# Mutating a nanobody against a TAL effector repeat protein

The target is a TAL effector repeat-containing protein from Xanthomonas, or possibly one domain of it. The site considered here lies toward the C-terminal end of the sequence and takes in both helices and loops. The binder is a nanobody of 118 residues, with three variable loops, CDR1 to CDR3.

Target sequence: CQAHGLTPAQVVAIASNSGGKQALETVQRLLPVLCQAHGLTPDQVVAIASNIGGKQALETVQRLLPVLCQAHGLTPDQVVAIASNGGGKQALETVQRLLPVLCQAHGLTPAQVVAIASNSGGKQALETVQRLLPVLCQAHGLTPAQVVAIASNNGGKQALESIVAQLSRPDPALAALTNDHLVALAC

Starting nanobody: QVQLQESGGGLVQAGGSLRLSCAGSGRLSNYPVIAWFRQAPGKEREFVSSIDIVLDETVYRDSVKGRFTIARDNAANAVYLQMNSLKPEDTAVYYCAARGPRSRSLYWGQGTQVTVSS

Structure prediction before any mutation:
């Protein structure tokens, strides 16, 4: 870890969000344990802290990083990616809950689950993928990779729900469009 | 490829009812979406209603909502369009269409004429 604290730019990055004072205080408290016991860099700790809810995301990383890495096989970099968005606490908790079923029952890789989770609203995107992936693939002919691509953006829940609505109302003028075209428009 | 056959069309007075049927050469439940379209003379073919048997969704064009009901009968291997409170502007050839699970292309029936007199 950097022994002498945060740079001025790092302090500004953390403080610029709502609740930034609490996030900065939490970085000061947790930086030693996150860097020394869990192997994060100071830049990674700052990235987690520099979002709305950064205090909660940092605390959740401290609590969940061991189980996500040891029991679920994620790397620390993947945990940081999930945590480094608005709502990172909720995304991390949702990954812990849903990663087994998404991988074992639905055939996703851990990297695909991380990609879905690593956006603002990752909780909602993960839950929507769990609900809709079987029907989109089996009944409507998308691949799992296509569903992951749609879901892996801010607003992934809404994008998936829009695709379902389009598939339920057939339009003969669009009959030549492929599933690749639908994915490109949604991404 | 499914072959679709519509029936139940005809002449009816305004305010009356008709029930259209769509039967398939194979099981219609293998097609996640079955839809009804219509085409009046000189107009483009337009969406009327659809049923998505996997998503458990029914969709209606606004002008028919509350008057038309789409339903399936797995035992008869058919999809129906119940048309109530018919109006002269509902006069058209009605087509059944099926969409398979891996394509956005539609398999079309031959159509059945519905004529609503004043």
């Amino acid at each position: 870890c950097q022994a002498h604290g945060l740079t001025p730019a790092q302090v500004v990055a953390i403080a610029s969000n709502s609740g930034g004072k609490q996030a900065l205080e939490t970085v000061q408290r947790l930086l030693p344990v996150l860097c020394q016991a869990h192997g994060l860099t100071p830049d990674q700790v700052v990235a987690i802290a520099s979002n709305i809810g950064g205090k909660q995301a940092l605390e959740t990383v401290q609590r969940l990083l061991p189980v996500l890495c040891q029991a679920h096989g994620l790397t620390p970099d993947q945990v940081v990616a999930i945590a480094s968005n608005g709502g990172g606490k909720q995304a991390l908790e949702t990954v812990q809950r849903l990663l087994p079923v998404l991988c074992q029952a639905h055939g996703l890789t851990p990297a695909q689950v991380v990609a879905i989770a690593s956006n603002s609203g990752g909780k909602q995107a993960l839950e929507t993928v769990q609900r809709l992936l079987p029907v989109l693939c089996q009944a409507h002919g998308l691949t799992p990779a296509q569903v992951v691509a749609i879901a892996s953006n801010n607003g992934g829940k809404q994008a998936l729900e829009s695709i379902v609505a389009q598939l339920s109302r057939p339009d003969p003028a669009l009959a030549a469009l492929t599933n690749d075209h639908l994915v490109a428009l949604a991404c | 490829q499914v072959q679709l056959q519509e029936s139940g069309g005809g002449l009816v007075q305004a305010g009356g009812s008709l029930r259209l049927s769509c039967a398939g050469s194979g099981r219609l439940s293998n097609y996640p979406v079955i839809a009804w379209f219509r085409q009046a003379p000189g107009k483009e073919r337009e969406f009327v209603s659809s049923i998505d048997i996997v998503l458990d969704e029914t969709v209606y064009r606004d002008s028919v909502k509350g008057r038309f009901t789409i339903a399936r009968d797995n035992a008869a291997n058919a999809v129906y369009l119940q048309m109530n409170s018919l109006k002269p502007e509902d006069t058209a050839v009605y087509y059944c269409a099926a969409r398979g699970p891996r394509s956005r292309s539609l398999y079309w029936g031959q159509g059945t004429q519905v004529t609503v007199s004043s």

All structures and binding outcomes below come from computation, and none from experiment. Residues are numbered sequentially along each chain, without an antibody numbering scheme. Every mutation is in the nanobody, and each design is built on and compared with the best so far, called the current lead. The first lead is the starting nanobody, which has no reliable modelled position on the target.

## 1. Arg99His and Pro101Met

Arg99His with Pro101Met is a predicted loss for binding. These CDR3 mutations remove a positive charge and a backbone-restraining proline. Neither parent nor variant docks convincingly, so contacts cannot explain the difference.

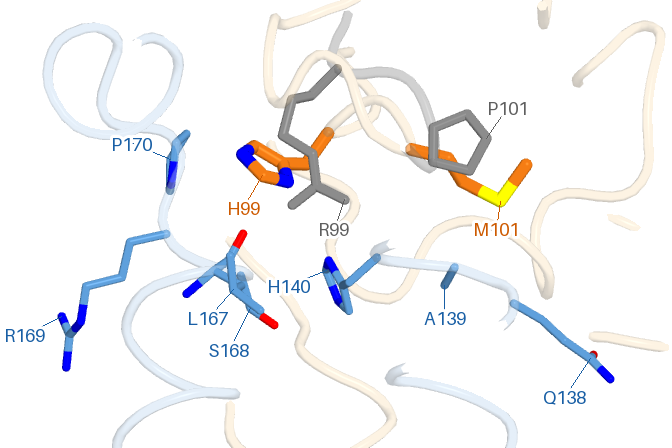
Arg99His and Pro101Met near target His140, Leu167 and Pro170, with old side chains in gray, new ones in orange and target residues in blue. Only one of the repeated predictions is pictured each time, with dashes for its possible hydrogen bonds; the discussion ignores those that don't recur across predictions.

## 2. Arg99Gln

For the Arg99Gln variant, predicted affinity falls relative to the current lead. Glutamine offers CDR3 a neutral hydrogen-bonding group in place of a charge, but the nanobody's placement remains uncertain.

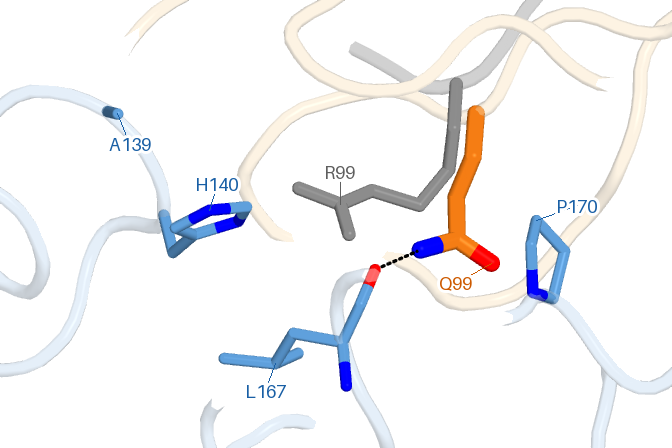
Arg99Gln with target Ala139, His140, Leu167 and Pro170.

## 3. Asp52Trp

Modelled binding worsens with Asp52Trp. Replacing a small acid in CDR2 with a bulky aromatic ring produces no dependable interface from which to read a cause.

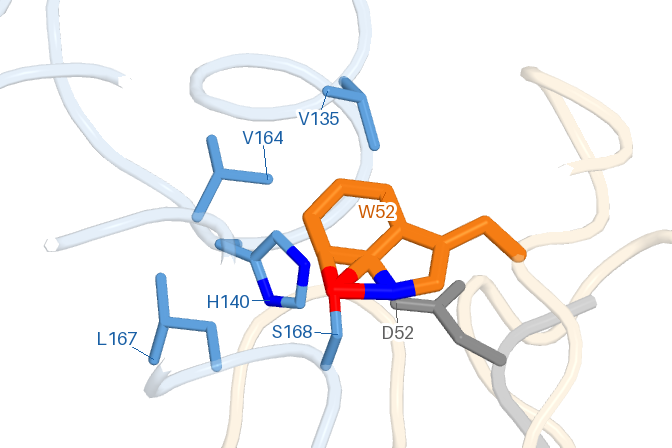
Asp52Trp with target Val135, His140 and Ser168.

## 4. Val33Glu

If Val33Glu is tested, it is expected to come out behind the current lead. It puts a charge at a hydrophobic CDR1 position, and the complex is again too uncertain to interpret.

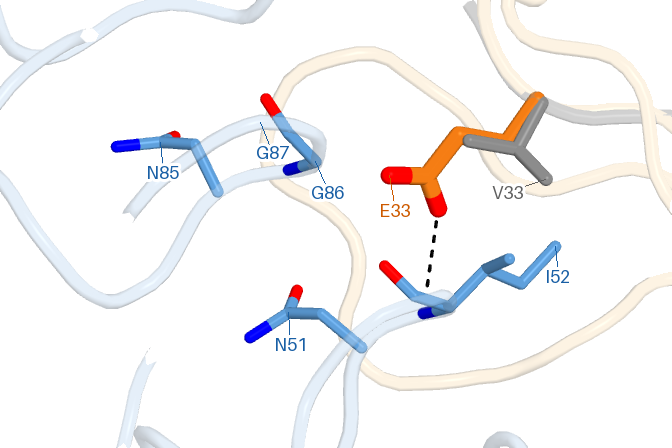
Val33Glu near target Asn51, Ile52 and Asn85, with the old binder laid onto the new pose.

## 5. Asp52Asn, Arg99Asn, Arg104Lys and Leu106Tyr

Asp52Asn, Arg99Asn, Arg104Lys and Leu106Tyr together give a worse predicted binder. These changes across CDR2 and CDR3 establish no trustworthy contacts, and the starting nanobody remains the lead.

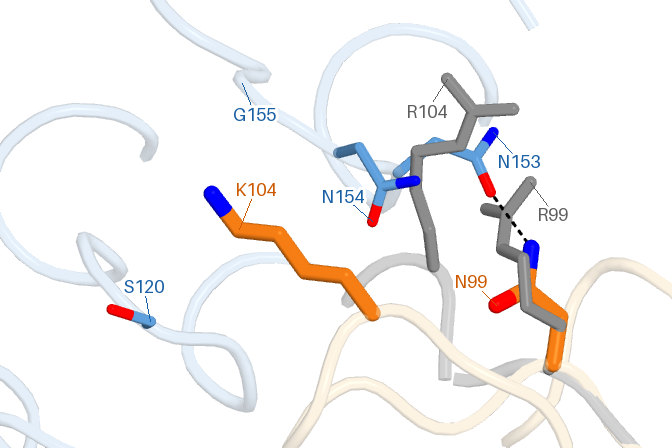
Arg99Asn and Arg104Lys near target Ser120, Asn153 and Asn154, with the old binder laid onto the new pose.

## 6. Leu55Phe, Glu57Tyr, Val59Pro and Arg99Gln

The model suggests that Leu55Phe, Glu57Tyr, Val59Pro and Arg99Gln leave affinity higher than before. A defined interface now appears. In CDR2, Phe55 rests against the target's Leu132 and Val164, Tyr57 lies over Ala165 and Ser168, and Pro59 grazes Ser168 and Arg169. In CDR3, Gln99 hydrogen-bonds to the backbone of target Leu167 and contacts Pro170.

This largely nonpolar helical surface plausibly suits a tyrosine ring better than a glutamate, which is costly to strip of water. No single mutation can take the credit, however, and Arg99Gln was unfavorable alone. All four are carried forward in the new lead.

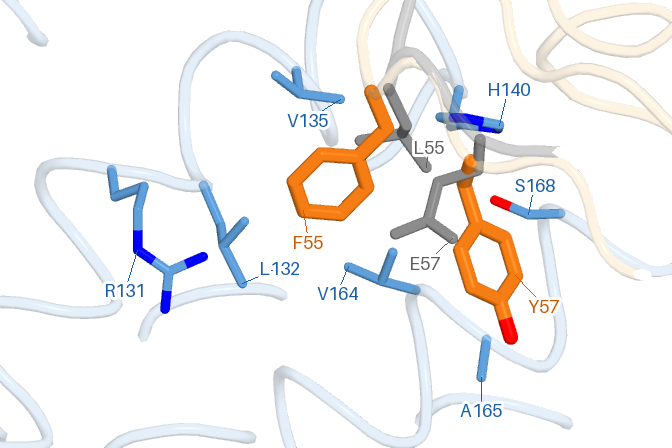
Leu55Phe and Glu57Tyr with target Leu132, Val164, Ala165 and Ser168.

## 7. Asp52His

Asp52His is a predicted gain for binding. The aspartate hydrogen-bonds to target His140 and Ser168, whereas the histidine keeps only the His140 bond. The nanobody's Phe37 and Gln99 also lose contact with target Pro170.

The contacts therefore do not explain the gain. One possibility is that histidine preserves a hydrogen bond without holding a negative charge beside a hydrophobic patch. His52 joins the lead.

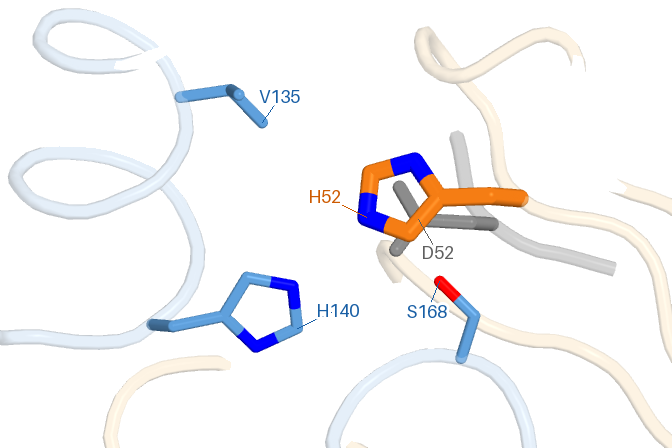
Asp52His with target Val135, His140 and Ser168.

## 8. Val33Trp, Phe55Ile, Tyr57Val and Gly100Glu

For the variant with Val33Trp, Phe55Ile, Tyr57Val and Gly100Glu, predicted affinity falls sharply. In the lead, Val33 sits against target Ser168 and Pro170, Phe55 and Tyr57 cover the helical patch, and Gly100 has no persistent partner. The variant no longer docks reliably. Crowding at 33 or reduced coverage at 55 and 57 could be responsible, but the effects cannot be separated.

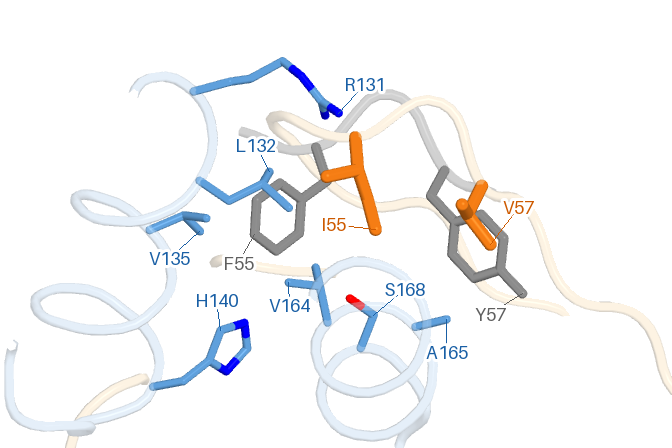
Phe55Ile and Tyr57Val with target Leu132, Val135, Val164 and Ala165.

## 9. Arg102Lys and Arg104Glu

Modelled binding worsens greatly with Arg102Lys and Arg104Glu. In the lead's CDR3, Arg102 contacts target Gly141, while Arg104 hydrogen-bonds to the backbone of Leu174 and lies along Ala175 and Leu177. The variant has no settled pose. Glutamate cannot donate a hydrogen bond to a backbone carbonyl, which may matter, although the lysine could also contribute.

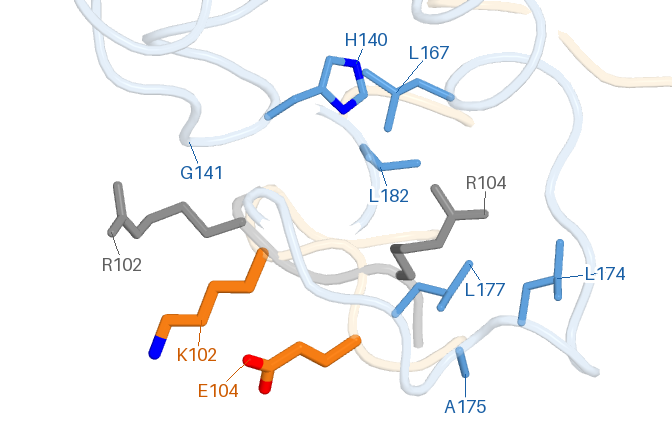
Arg102Lys and Arg104Glu near target Gly141, Leu174 and Leu177, with the variant laid onto the earlier design's pose.

## 10. Arg104Leu

If Arg104Leu is tested, it is expected to fall far behind the current lead. This mutation alone leaves the docking uncertain. Although Arg104 touches nonpolar target residues, leucine is no substitute, perhaps because its branched shape fits the loop poorly and it lacks a polar tip to reach the backbone.

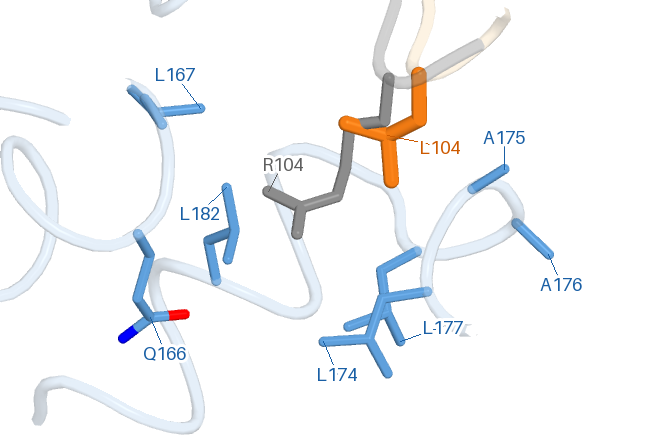
Arg104Leu near target Leu174, Ala175 and Leu177, with the variant laid onto the earlier design's pose.

## 11. Ile53Met and Thr58Ile

Ile53Met with Thr58Ile gives a better predicted binder. Neither CDR2 position touches the target consistently, before or after, but neighboring His52 gains contact with target Ser168. The benefit may be indirect, arising from how the loop is presented. Both mutations are carried forward.

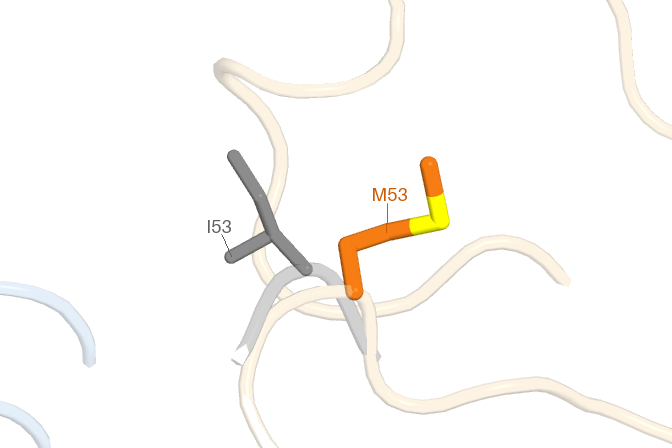
Ile53Met, with no target residue close enough to be drawn.

## 12. Pro59Tyr and Arg104Ala

The model suggests that Pro59Tyr and Arg104Ala leave affinity lower than before. Pro59 rests on target Arg169, whereas Tyr59 takes over Ala165 and Ser168 from Tyr57. Tyr57 instead contacts target Val164 and hydrogen-bonds to Arg131, and Gln99 regains its bond to the Leu167 backbone. Ala104 touches target Ala175, as the arginine does in the lead.

The pose thus survives a small residue at 104. The loss might reflect the rearranged CDR2 or the missing arginine, and the lead is unchanged.

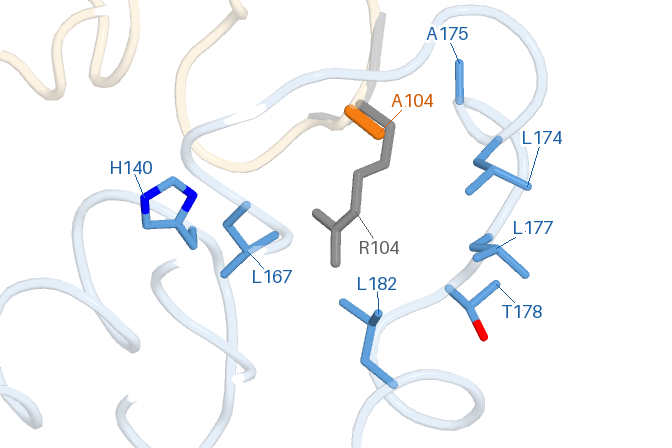
Arg104Ala with target Leu174, Ala175 and Leu177.

## 13. His52Lys and Val54Met

His52Lys with Val54Met is a large predicted loss for binding. In the lead, His52 bonds to target His140 and touches Ser168, while Val54 meets Val135. The variant cannot be placed with confidence. Both replacements are longer and more flexible, and lysine brings a charge, so either might disturb this close fit.

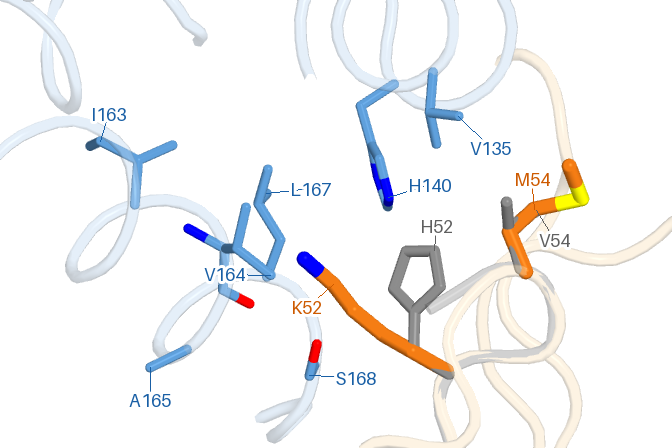
His52Lys and Val54Met near target Val135, His140 and Ser168, with the variant laid onto the earlier design's pose.

## 14. Pro59Asp and Arg104Gln

For the variant with Pro59Asp and Arg104Gln, predicted affinity falls. Asp59 turns the proline's contact with target Arg169 into a salt bridge. Gln104 keeps the contact with target Ala175, adds Leu182 and hydrogen-bonds to Asn179.

These attractive contacts do not account for the result. An exposed salt bridge often contributes little, and losing the proline's rigidity or the arginine may cost more.

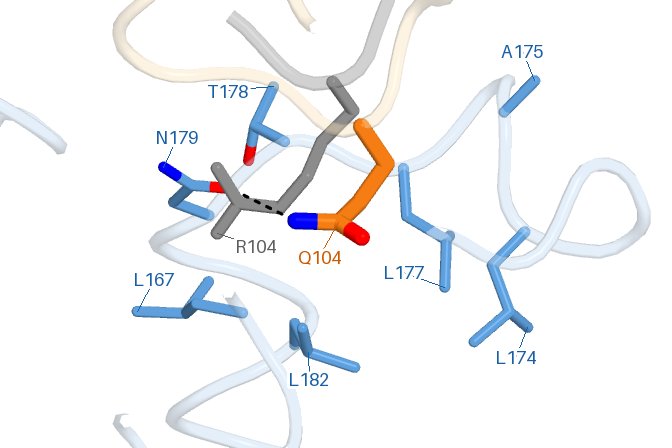
Arg104Gln with target Ala175, Asn179 and Leu182.

## 15. Arg104Tyr

Modelled binding worsens markedly with Arg104Tyr. The arginine's contact with target Ala175 gives way to an ill-defined complex. Since leucine also unsettles the pose, while designs with alanine or glutamine retain one, this position appears to tolerate branched or aromatic bulk poorly.

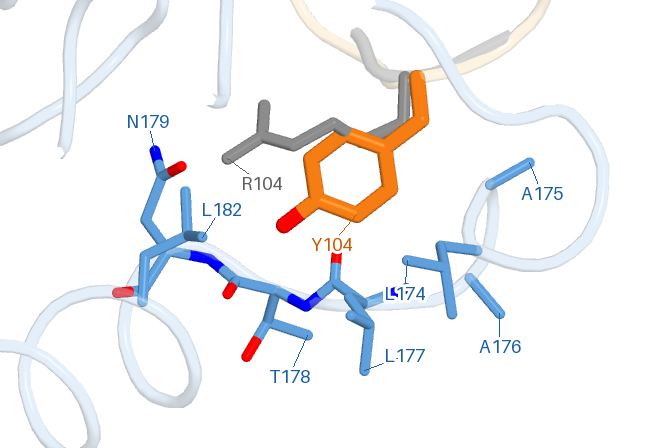
Arg104Tyr near target Ala175, Leu177 and Leu182, with the variant laid onto the earlier design's pose.

## 16. Val54Phe, Phe55Tyr, Gln99Arg and Pro101Glu

If Val54Phe, Phe55Tyr, Gln99Arg and Pro101Glu are tested together, they are expected to trail the current lead by a wide margin. In the lead, Val54 and Phe55 cover the target's hydrophobic patch, while Gln99 and Pro101 make only glancing contacts, around His140 and Ala139 respectively. No dependable pose remains. Extra bulk and a hydroxyl on the patch are possible causes, as are the new CDR3 charges.

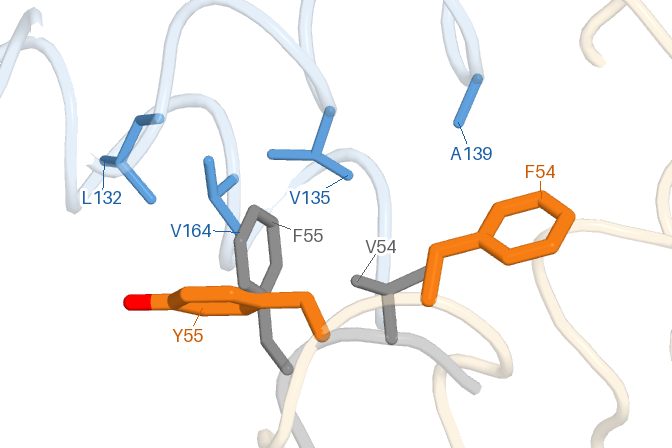
Val54Phe and Phe55Tyr with target Leu132, Val135, Ala139 and Val164.

## 17. Val54Pro

Val54Pro gives a much worse predicted binder. Valine contacts target Val135, but with proline the docking becomes unreliable. Proline restricts the backbone and removes its amide hydrogen, so it may distort this part of CDR2.

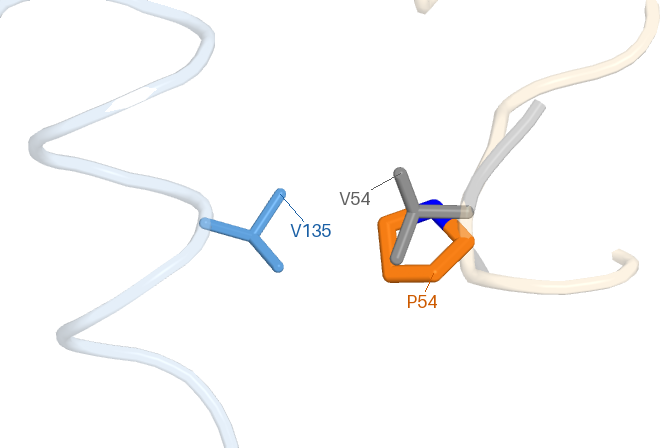
Val54Pro beside target Val135, with the variant laid onto the earlier design's pose.

## 18. Val54Ile and Phe55Leu

The model suggests that Val54Ile and Phe55Leu leave affinity higher than before. Ile54 still meets target Val135, and Leu55 keeps the phenylalanine's partners, Leu132, Val135 and Val164. Gln99 recovers its bond to the target's Leu167 backbone, while Arg104 loses contact with Ala175.

Isoleucine preserves valine's branching with one more carbon, and the aliphatic pair may simply fit the patch better. Leu55 is the starting residue, so the interface does not require an aromatic ring there. Both mutations are kept.

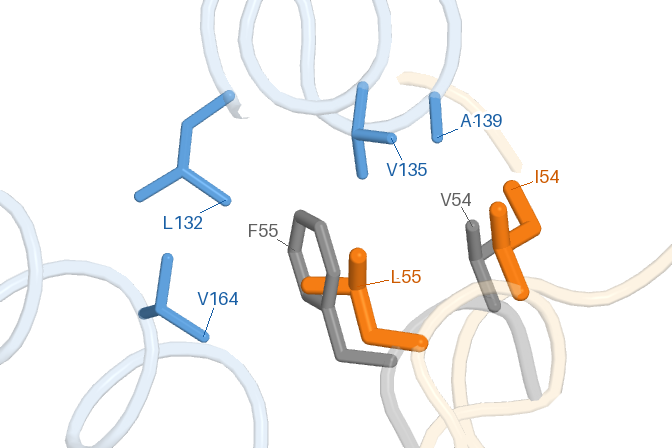
Val54Ile and Phe55Leu with target Leu132, Val135, Ala139 and Val164.

## The final design and what the target favors

Design 18 is the best overall. It is predicted to bind far better than the start, although its interface is modelled with only moderate confidence. It carries Asp52His, Ile53Met, Val54Ile, Glu57Tyr, Thr58Ile, Val59Pro and Arg99Gln.

Final nanobody: QVQLQESGGGLVQAGGSLRLSCAGSGRLSNYPVIAWFRQAPGKEREFVSSIHMILDYIPYRDSVKGRFTIARDNAANAVYLQMNSLKPEDTAVYYCAAQGPRSRSLYWGQGTQVTVSS

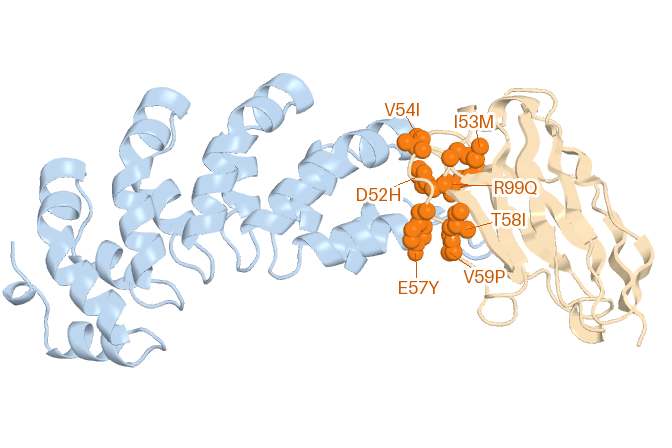
The final complex, with the target in pale blue, the binder in pale orange and side chains that differ from the start as orange spheres.

The predictions favor a CDR2 that covers the target's helical patch. Aliphatic Ile54 and Leu55 meet the surface formed by Leu132, Val135 and Val164, and aromatic Tyr57 covers Ala165 and Ser168. At the edge, His52 hydrogen-bonds to target His140 and Ser50 to the Ser168 backbone. Met53, Ile58 and Pro59 may help indirectly.

In CDR3, the predictions favor polar side chains that reach the target's backbone: Gln99 to Leu167, Arg102 to Cys137 and Arg104 to Leu177. The Arg102 backbone also bonds to that of target Ala139. Unchanged hydrophobic residues complete the interface, with the nanobody's Pro32 against Ala139 and His140, its Val33, Ala35, Phe47 and Leu106 around Pro170, and its framework Phe37 and Trp108 against Pro172.

The clearest things to avoid are proline at 54 and leucine or tyrosine at 104, each a large predicted loss alone. Lysine at 52, methionine or phenylalanine at 54, and replacements for Pro59 are also disfavored, but only in combination with other mutations. Throughout, added contacts are an unreliable guide to predicted affinity, and a close fit to the helical patch and neighboring loops appears to matter more.